Designing a minibinder against a HEPN domain-containing protein

The target is a HEPN domain-containing protein, and the binder is a minibinder of 65 residues. HEPN domains are compact helical folds, many of them found in enzymes that cut RNA. Every structure and every verdict of stronger or weaker below is computed; none comes from a laboratory measurement.

Target sequence: MDNAKFAETRQWLIKSQRDLKAAYVLLINNEESLLDAVVYHCQQAAEKALKAYLTYQEQVVKKTHDLDVLLDICSLFEPGFHDLKDIADTLTPYATEFRYPGDVIEPERSEAEEALEMATLVLDFVIQKLPSEFDRE

Starting binder sequence: GLSEEEKIELYRAAAKVLLEKTKDEEAKEILRGFIENPKFYRLFKFFFGEEFNEEVIEEAKKRLQ

Predicted complex (target, then binder):
Amino acid sequence: MDNAKFAETRQWLIKSQRDLKAAYVLLINNEESLLDAVVYHCQQAAEKALKAYLTYQEQVVKKTHDLDVLLDICSLFEPGFHDLKDIADTLTPYATEFRYPGDVIEPERSEAEEALEMATLVLDFVIQKLPSEFDRE
Amino acid sequence: GLSEEEKIELYRAAAKVLLEKTKDEEAKEILRGFIENPKFYRLFKFFFGEEFNEEVIEEAKKRLQ
């Protein structure tokens, strides 16, 4: 693996972790008007984690927010990604660019908490399937 | 390895150790939030990976004995 691919993979993982931190900070500030931002960042974290994996696998990273699309490609290299299908279905609608004016996503707090756990599992799974130098545990 | 419940308790104890050592007020707020709701332990590792070193984990284990 060349240094540029390694660096790009790492950048996607850093950005994913930044989205998880943003989601968590918004969640613990206990503002219900911010719960849509929580789930938005959860979707972004999962998306960037999957893009990190595809970058590592030297695949073209599609410009999409549809996690099923990204997940299907990841599954070609690691079948275990199929187990994340339900997570992908749950998180994909939380991307802000899929929201039509007048269609407001107003998640309950429990849904935002679940989204955060789901996004964390996606990033954790990706890191487990990458070489250990990407592991921050 | 550890069961889910054992991981939750270990990381909660580790967060308490870190809370005692950190001077950053934002980090303290995050750590307090996690201590109150420790089911997010996987996430917590991502926030404090460098601070979540072997020394902190070993001290946390001692407190749980």

The site lies on two helical stretches of the target, one from Q17 to I28 and the other from E113 to I127. It mixes greasy side chains (L20, L27, I28, L116, L121, L123, I127) with an aromatic one, Y24, and with acids at E113, E117 and D124. K21 adds a positive charge. The starting binder meets this surface with helix 2, helix 3 and the loop between them. Its F34, F40, L43, F46 and F47 supply most of the greasy contact, and its K39 pairs with E113 and E117.

Each trial alters the best design so far, called the parent. A change predicted to bind better becomes part of the next parent; otherwise the parent stays as it is.

1. Trial 1. In a hypothetical where the parent acquires E29Q/I30M, both on binder helix 2, which direction would binding move? Prediction: upward, most likely, and the pair is carried forward. In the parent, I30 rests against target Y24. M30 reaches K21, Y24 and V25, and its backbone hydrogen-bonds to Y24. Residue 29 hardly meets I28 in either form, while binder E26 newly forms a salt bridge with target K21. A plausible reason is methionine's longer, more flexible side chain, though the two changes are not tested apart.

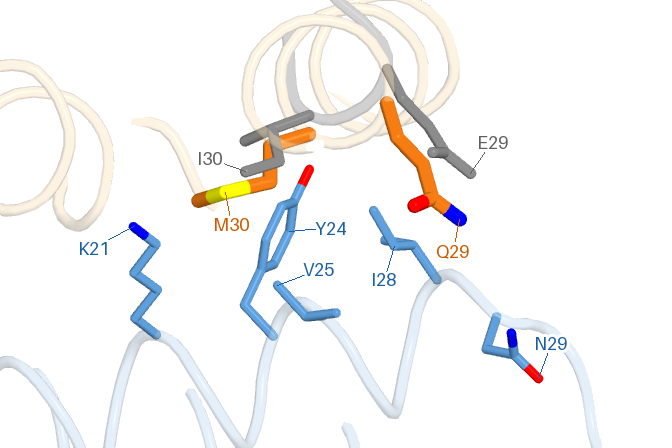
E29Q and I30M, with the old side chains in gray, the new ones in orange, and target residues K21, Y24, V25, I28 and N29 in blue. In every panel, a dashed line is a polar contact in that particular model; the description keeps to bonds found in a majority of the models.

2. Trial 2. Pick the right word for the E26D/L43V/F47L variant's binding, with one change on helix 2 and two on helix 3: stronger or weaker? Prediction: weaker, so the parent stays. E26 pairs with target K21, and D26 loses that contact. L43 sits against L20, Y24 and L116; V43 gives up L20 and picks up T120. L47 keeps the same three neighbors as F47: L20, K21 and Y24. All three replacements are smaller than what they replace, which probably costs reach or buried surface, but the trial cannot say which one matters most.

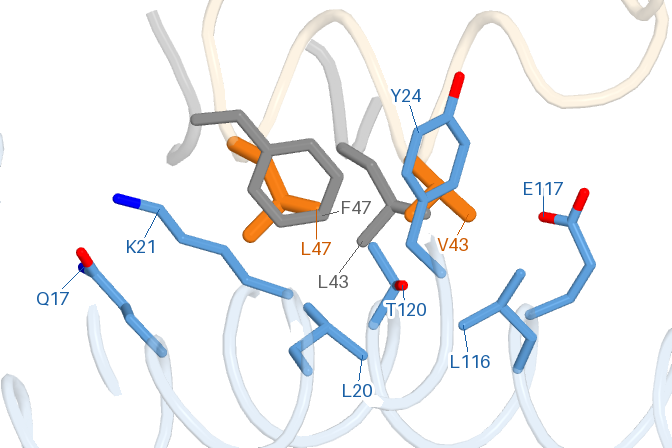
L43V and F47L beside target residues Q17, L20, K21, Y24, L116, E117 and T120.

3. Trial 3. Would N37I, in the loop between helices 2 and 3, disrupt binding to the target? Prediction: no, binding looks undisturbed, and with no gain to keep, the parent stays. N37 only grazes target E113, and I37 does the same. Elsewhere, binder F34 gains packing on Y24 and R42 gains packing on L121, but neither shifts the overall verdict. The likely reason is simple: a greasy side chain brings little when it finds no greasy partner.

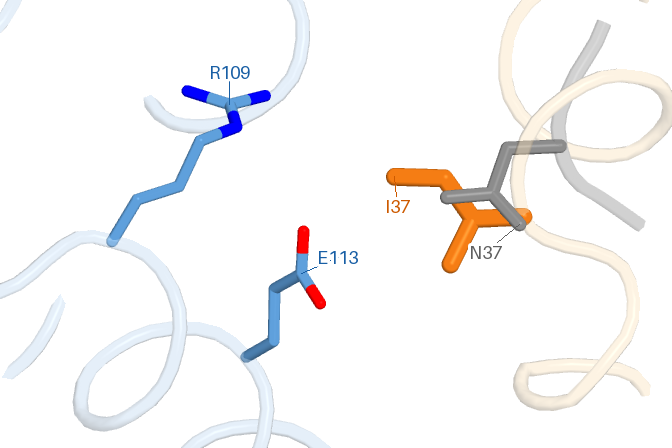
N37I beside target residues R109 and E113.

4. Trial 4. Does F40L/K45R/F46R, one loop change and two on helix 3, weaken or strengthen binding to the target? Prediction: it strengthens binding, and all three changes are carried forward. F40 packs on L27, E113, L116 and E117, whereas L40 makes only light contact there. K45 gives up its salt bridge with D124, and R45 finds no steady partner. F46 leaves a greasy patch of Q17, L20, L123 and I127, and R46 takes over the pairing with D124. Binder R42 also gains a salt bridge with E117, and N37 a hydrogen bond to E113. Better charge pairing with the acidic side of the site may outweigh the lost packing, but the credit cannot be divided.

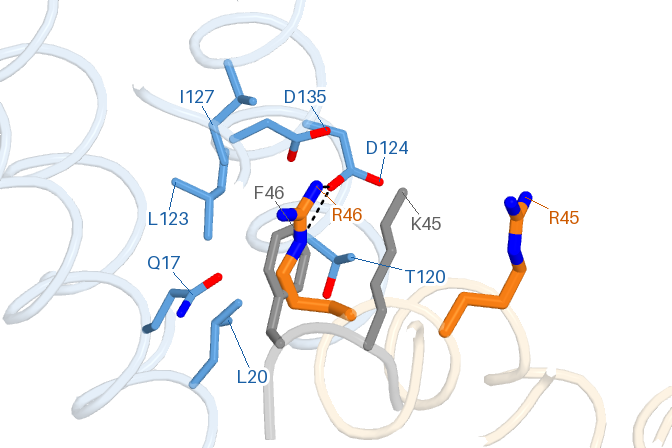
K45R and F46R beside target residues Q17, L20, T120, L123, D124, I127 and D135.

5. Trial 5. In a hypothetical where the parent acquires R46K/E50A, both on helix 3, which direction would binding move? Prediction: downward, most likely, so R46 and E50 remain. K46 keeps the salt bridge with D124 and even adds packing on L123. E50, by contrast, pairs with target R136, and A50 has no charge to do so. The loop shifts too: N37 loses its hydrogen bond to E113, and K39 its salt bridge with the same residue. Lost charge pairing is a reasonable explanation, though the two changes are not separated.

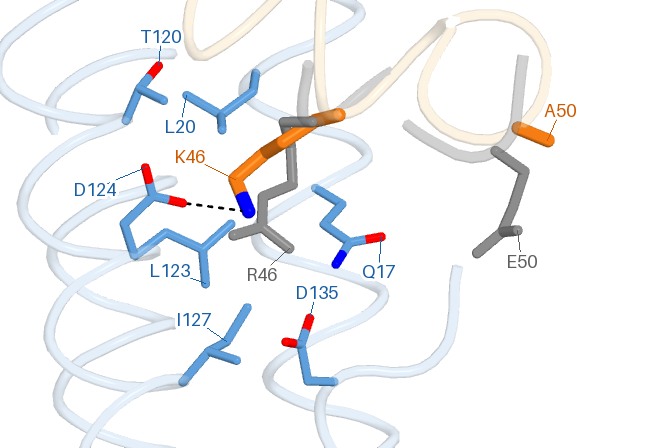
R46K and E50A beside target residues Q17, L20, T120, L123, D124, I127 and D135.

6. Trial 6. Pick the right word for the N37M variant's binding, back in the loop: stronger or weaker? Prediction: stronger, and M37 is carried forward. N37 hydrogen-bonds to E113; M37 instead packs on both L27 and E113. Neighboring L40 gains packing on L116 and E117. This comes despite the loss of two salt bridges, E26 with K21 and K39 with E113. Methionine's long, greasy side chain probably reaches L27, a contact the shorter I37 of trial 3 does not make, although that trial has a different parent.

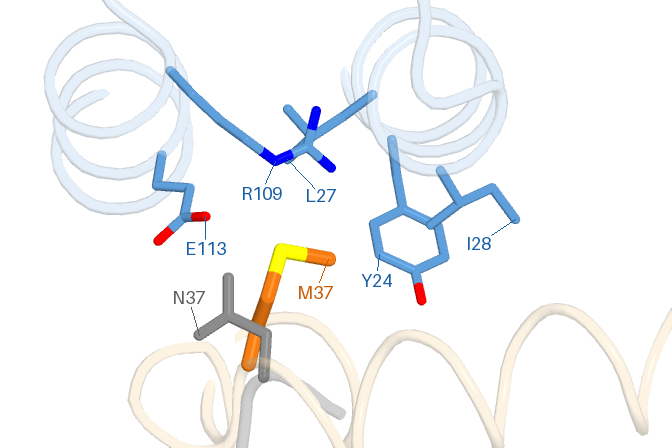
N37M beside target residues Y24, L27, I28, R109 and E113.

7. Trial 7. Would R46Y, on helix 3, disrupt binding to the target? Prediction: no, it enhances binding, and Y46 is carried forward. R46 packs on L123 and pairs with D124. Y46 covers more ground, touching Q17, T120, L123, D124 and I127, and it replaces the salt bridge with a hydrogen bond to D124. The likely advantage is that tyrosine joins an aromatic ring to a polar hydroxyl, which suits a patch where greasy residues border an acid.

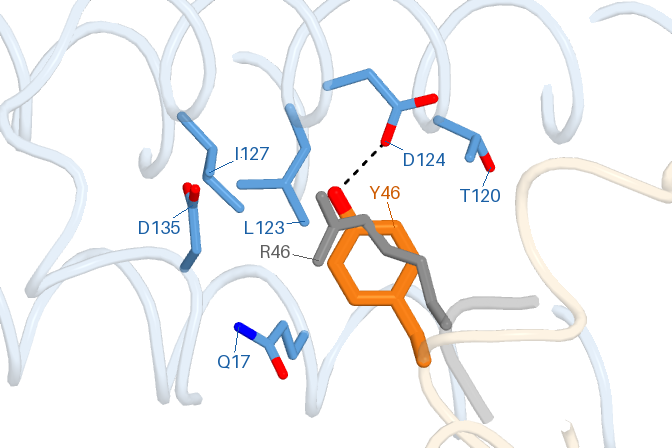
R46Y beside target residues Q17, T120, L123, D124, I127 and D135.

8. Trial 8. Does K39P, in the loop, weaken or strengthen binding to the target? Prediction: it weakens binding by a large margin, and K39 stays. The contacts do not account for this. K39 only brushes E117 in the parent, and P39 does the same; the one other difference is that binder E4 no longer sits near the like-charged E117, which should hardly hurt. Proline restricts the backbone, so a strained loop is a possible cause, but it remains a guess.

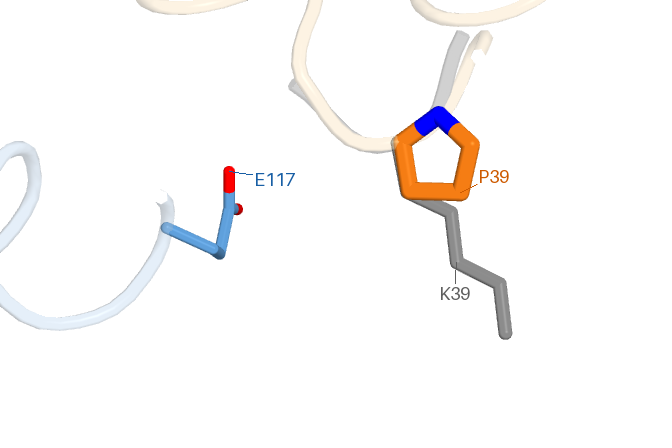
K39P beside target residue E117.

9. Trial 9. In a hypothetical where the parent acquires I8A/E25P/L40H, on helix 1, helix 2 and the loop, which direction would binding move? Prediction: downward, most likely, and steeply; none of the three is kept. Residues 8 and 25 have no steady target contact before or after. L40 packs on Y24, L116 and E117, while H40 keeps L116, gains E113 and loses the other two. M37 also loses E113, and Y46 loses T120. Proline tends to disrupt helices and histidine is more polar than leucine, so either could contribute, but the trial cannot tell them apart.

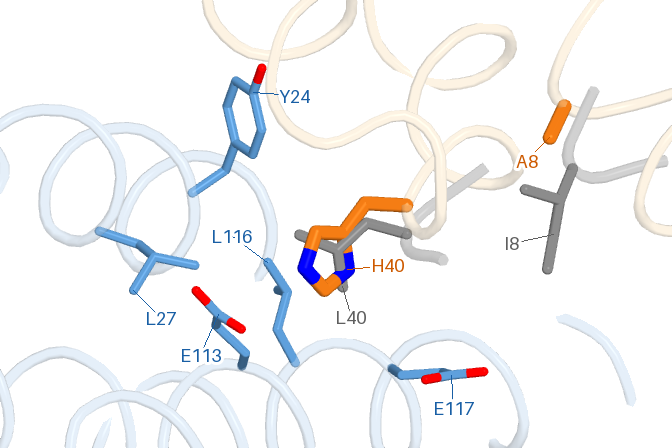
I8A and L40H beside target residues Y24, L27, E113, L116 and E117.

10. Trial 10. Pick the right word for the F34A variant's binding, on helix 2: stronger or weaker? Prediction: weaker, and by a large margin, so F34 stays. F34 meets target Y24 in two ways, through a backbone hydrogen bond and through its ring. A34 keeps the first and loses the second. L40 also loses its packing on Y24, and R42 swaps its salt bridge partner from E117 to D124. The missing aromatic bulk is the likeliest reason, since the hydrogen bond survives.

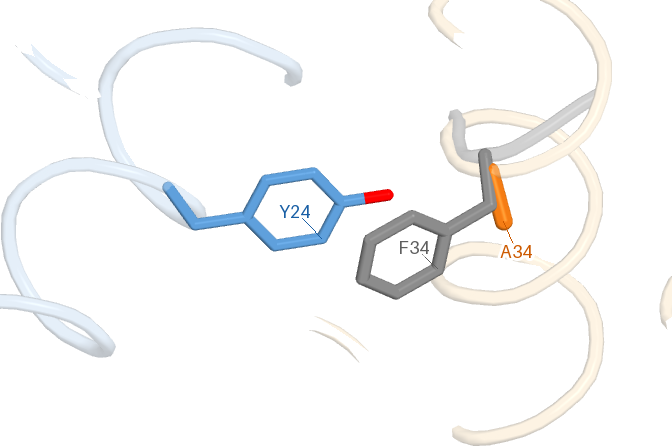
F34A beside target residue Y24.

11. Trial 11. Would R42H, on helix 3, disrupt binding to the target? Prediction: yes, binding is severely disrupted, and R42 stays. R42 pairs with E117 and packs on L121. H42 keeps L121, adds T120 and hydrogen-bonds to D124, but the salt bridge with E117 is gone. R45 even picks up a salt bridge with D124, without rescuing the design. Histidine is shorter than arginine and often uncharged, so it is probably a poorer partner for E117.

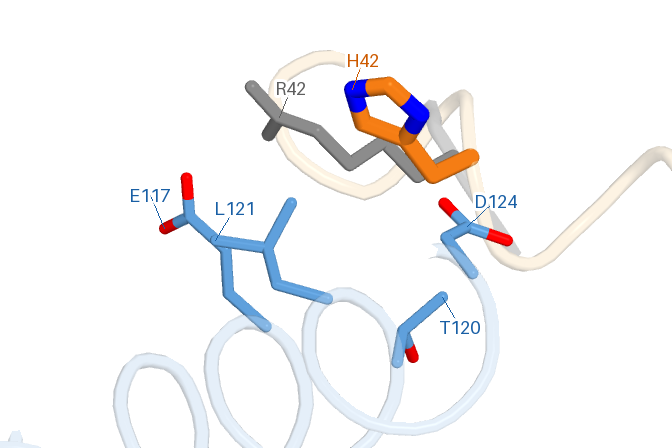
R42H beside target residues E117, T120, L121 and D124.

12. Trial 12. Does L43I, on helix 3, weaken or strengthen binding to the target? Prediction: it weakens binding by a large margin, and L43 stays. L43 packs on L20, Y24, L116 and T120; I43 keeps the first three and loses T120. L40 also lets go of Y24. The two side chains are equally greasy, so shape is the likelier issue, yet these small contact losses only partly explain so large a drop.

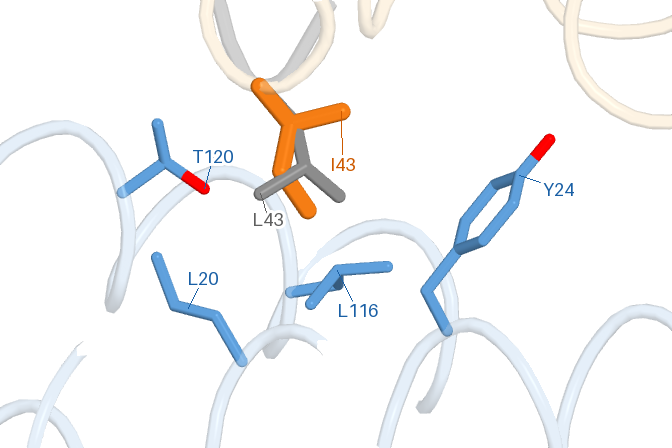
L43I beside target residues L20, Y24, L116 and T120.

13. Trial 13. In a hypothetical where the parent acquires L40F, restoring the starting residue in the loop, which direction would binding move? Prediction: downward, most likely, and far; L40 stays. F40 actually touches more of the target itself, packing on L27, E113, L116 and E117, although it loses Y24. K39 gains contact and a salt bridge with E113. Meanwhile M37 loses its packing on both L27 and E113. The bulkier ring may be taking the place that M37 otherwise fills.

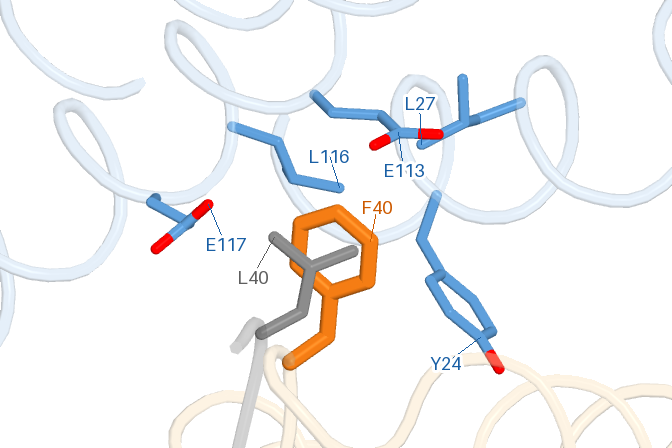
L40F beside target residues Y24, L27, E113, L116 and E117.

14. Trial 14. Pick the right word for the L40E/L43Q/Y46K variant's binding, with one loop change and two on helix 3: stronger or weaker? Prediction: weaker, by a large margin, so the parent stays. The model cannot settle on a reliable placement for this variant, so there are no new contacts to compare. What is given up is clear: L40 on Y24, L116 and E117, L43 on L20, Y24, L116 and T120, and Y46 across its patch around D124. Swapping three greasy or aromatic side chains for polar or charged ones probably strips the interface of its core, with no single change to blame.

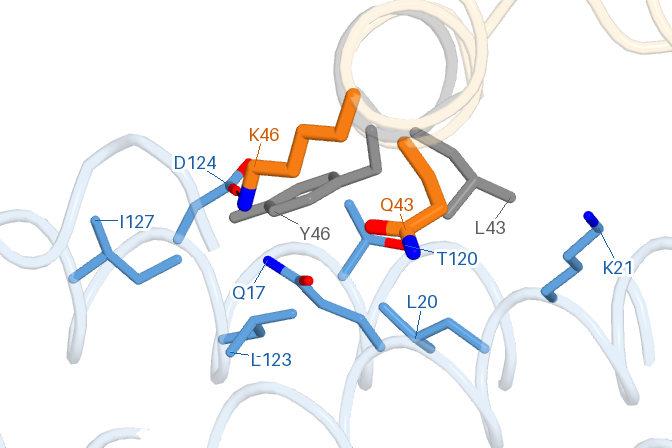
L43Q and Y46K beside target residues Q17, L20, K21, T120, L123, D124 and I127.

15. Trial 15. Would M30I/M37R/L40F, on helix 2 and in the loop, disrupt binding to the target? Prediction: yes, binding is severely disrupted, and the parent stays. I30 still packs on Y24 and adds V25, but the backbone hydrogen bond to Y24 is lost. R37 pairs with E113 yet sits near the like-charged target R109, and it no longer packs on L27. F40 gains L27 and E113. K39 pairs with E113 and E117, while R42 loses E117. Repulsion near R109 may contribute, but the three changes cannot be untangled.

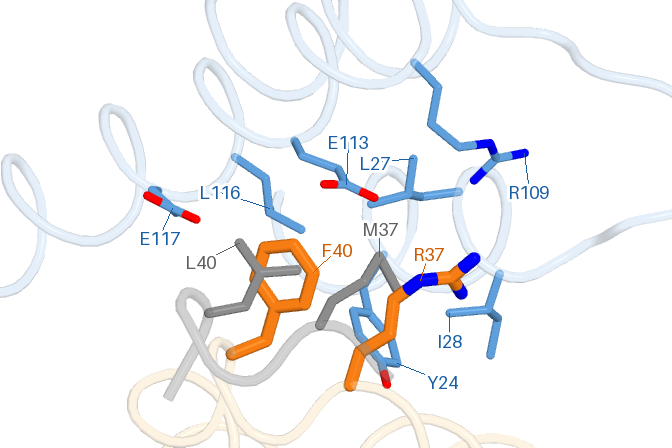
M37R and L40F beside target residues Y24, L27, I28, R109, E113, L116 and E117.

16. Trial 16. Does G33M, on helix 2, weaken or strengthen binding to the target? Prediction: it weakens binding by a large margin, and G33 stays. G33 barely meets Y24 and I28, whereas M33 packs on I28, and F47 gains L20. The listed contacts therefore improve and do not explain the fall. One possibility is that a large side chain crowds a spot where glycine leaves room.

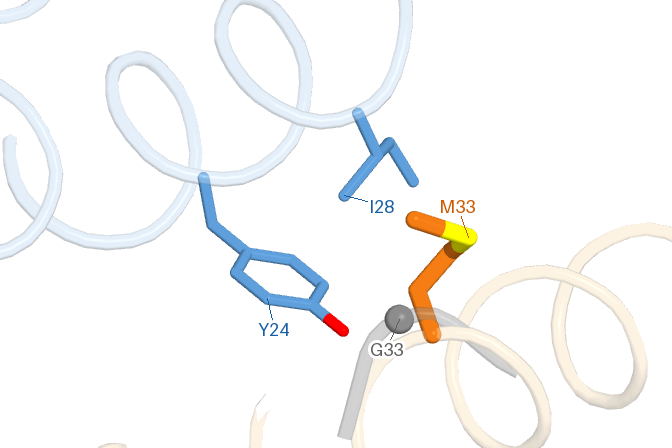
G33M beside target residues Y24 and I28.

The overall best is the design from trial 7, predicted to bind far better than the start. It carries E29Q, I30M, N37M, F40L and K45R, with Y46 where the start has F46.

Final binder sequence: GLSEEEKIELYRAAAKVLLEKTKDEEAKQMLRGFIEMPKLYRLFRYFFGEEFNEEVIEEAKKRLQ

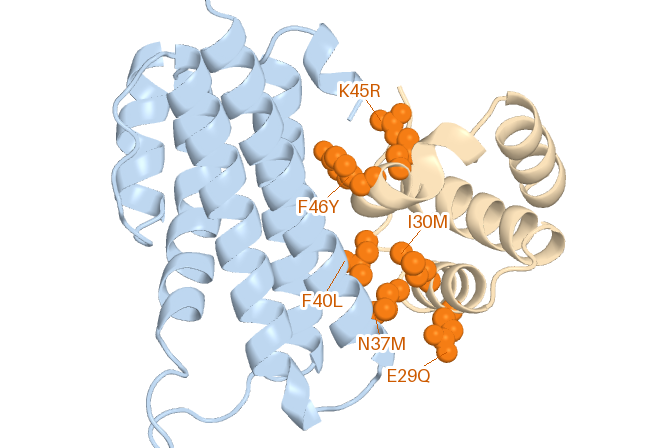
The whole final complex, with the target in pale blue, the binder in pale orange, and the side chains that differ from the start as orange spheres.

What does this target want from a binder? The predictions favor a greasy center around target Y24 and L116, with polar or charged partners for the acids at its edge. On the binder, position 34 wants an aromatic ring against Y24, and position 43 wants leucine specifically, since even isoleucine is predicted to cost a great deal. Position 42 wants arginine, which can pair with E117 and lie along L121. Position 46 does best with tyrosine, which combines ring contact with a hydrogen bond to D124.

In the loop, methionine at 37 reaches L27 where isoleucine adds nothing, and leucine at 40 works better beside it than phenylalanine. Methionine at 30 looks favorable, but it is only ever tested alongside other changes. So are the losses at 26, 47 and 50, which leaves those positions open.

The predictions advise against proline at 39 and bulk at 33, even though the contacts explain neither result. They also caution against stripping greasy side chains from 40, 43 and 46 together. Finally, a longer contact list is no guarantee: F40 and M33 both touch more of the target at their own positions, and both are predicted to bind far worse.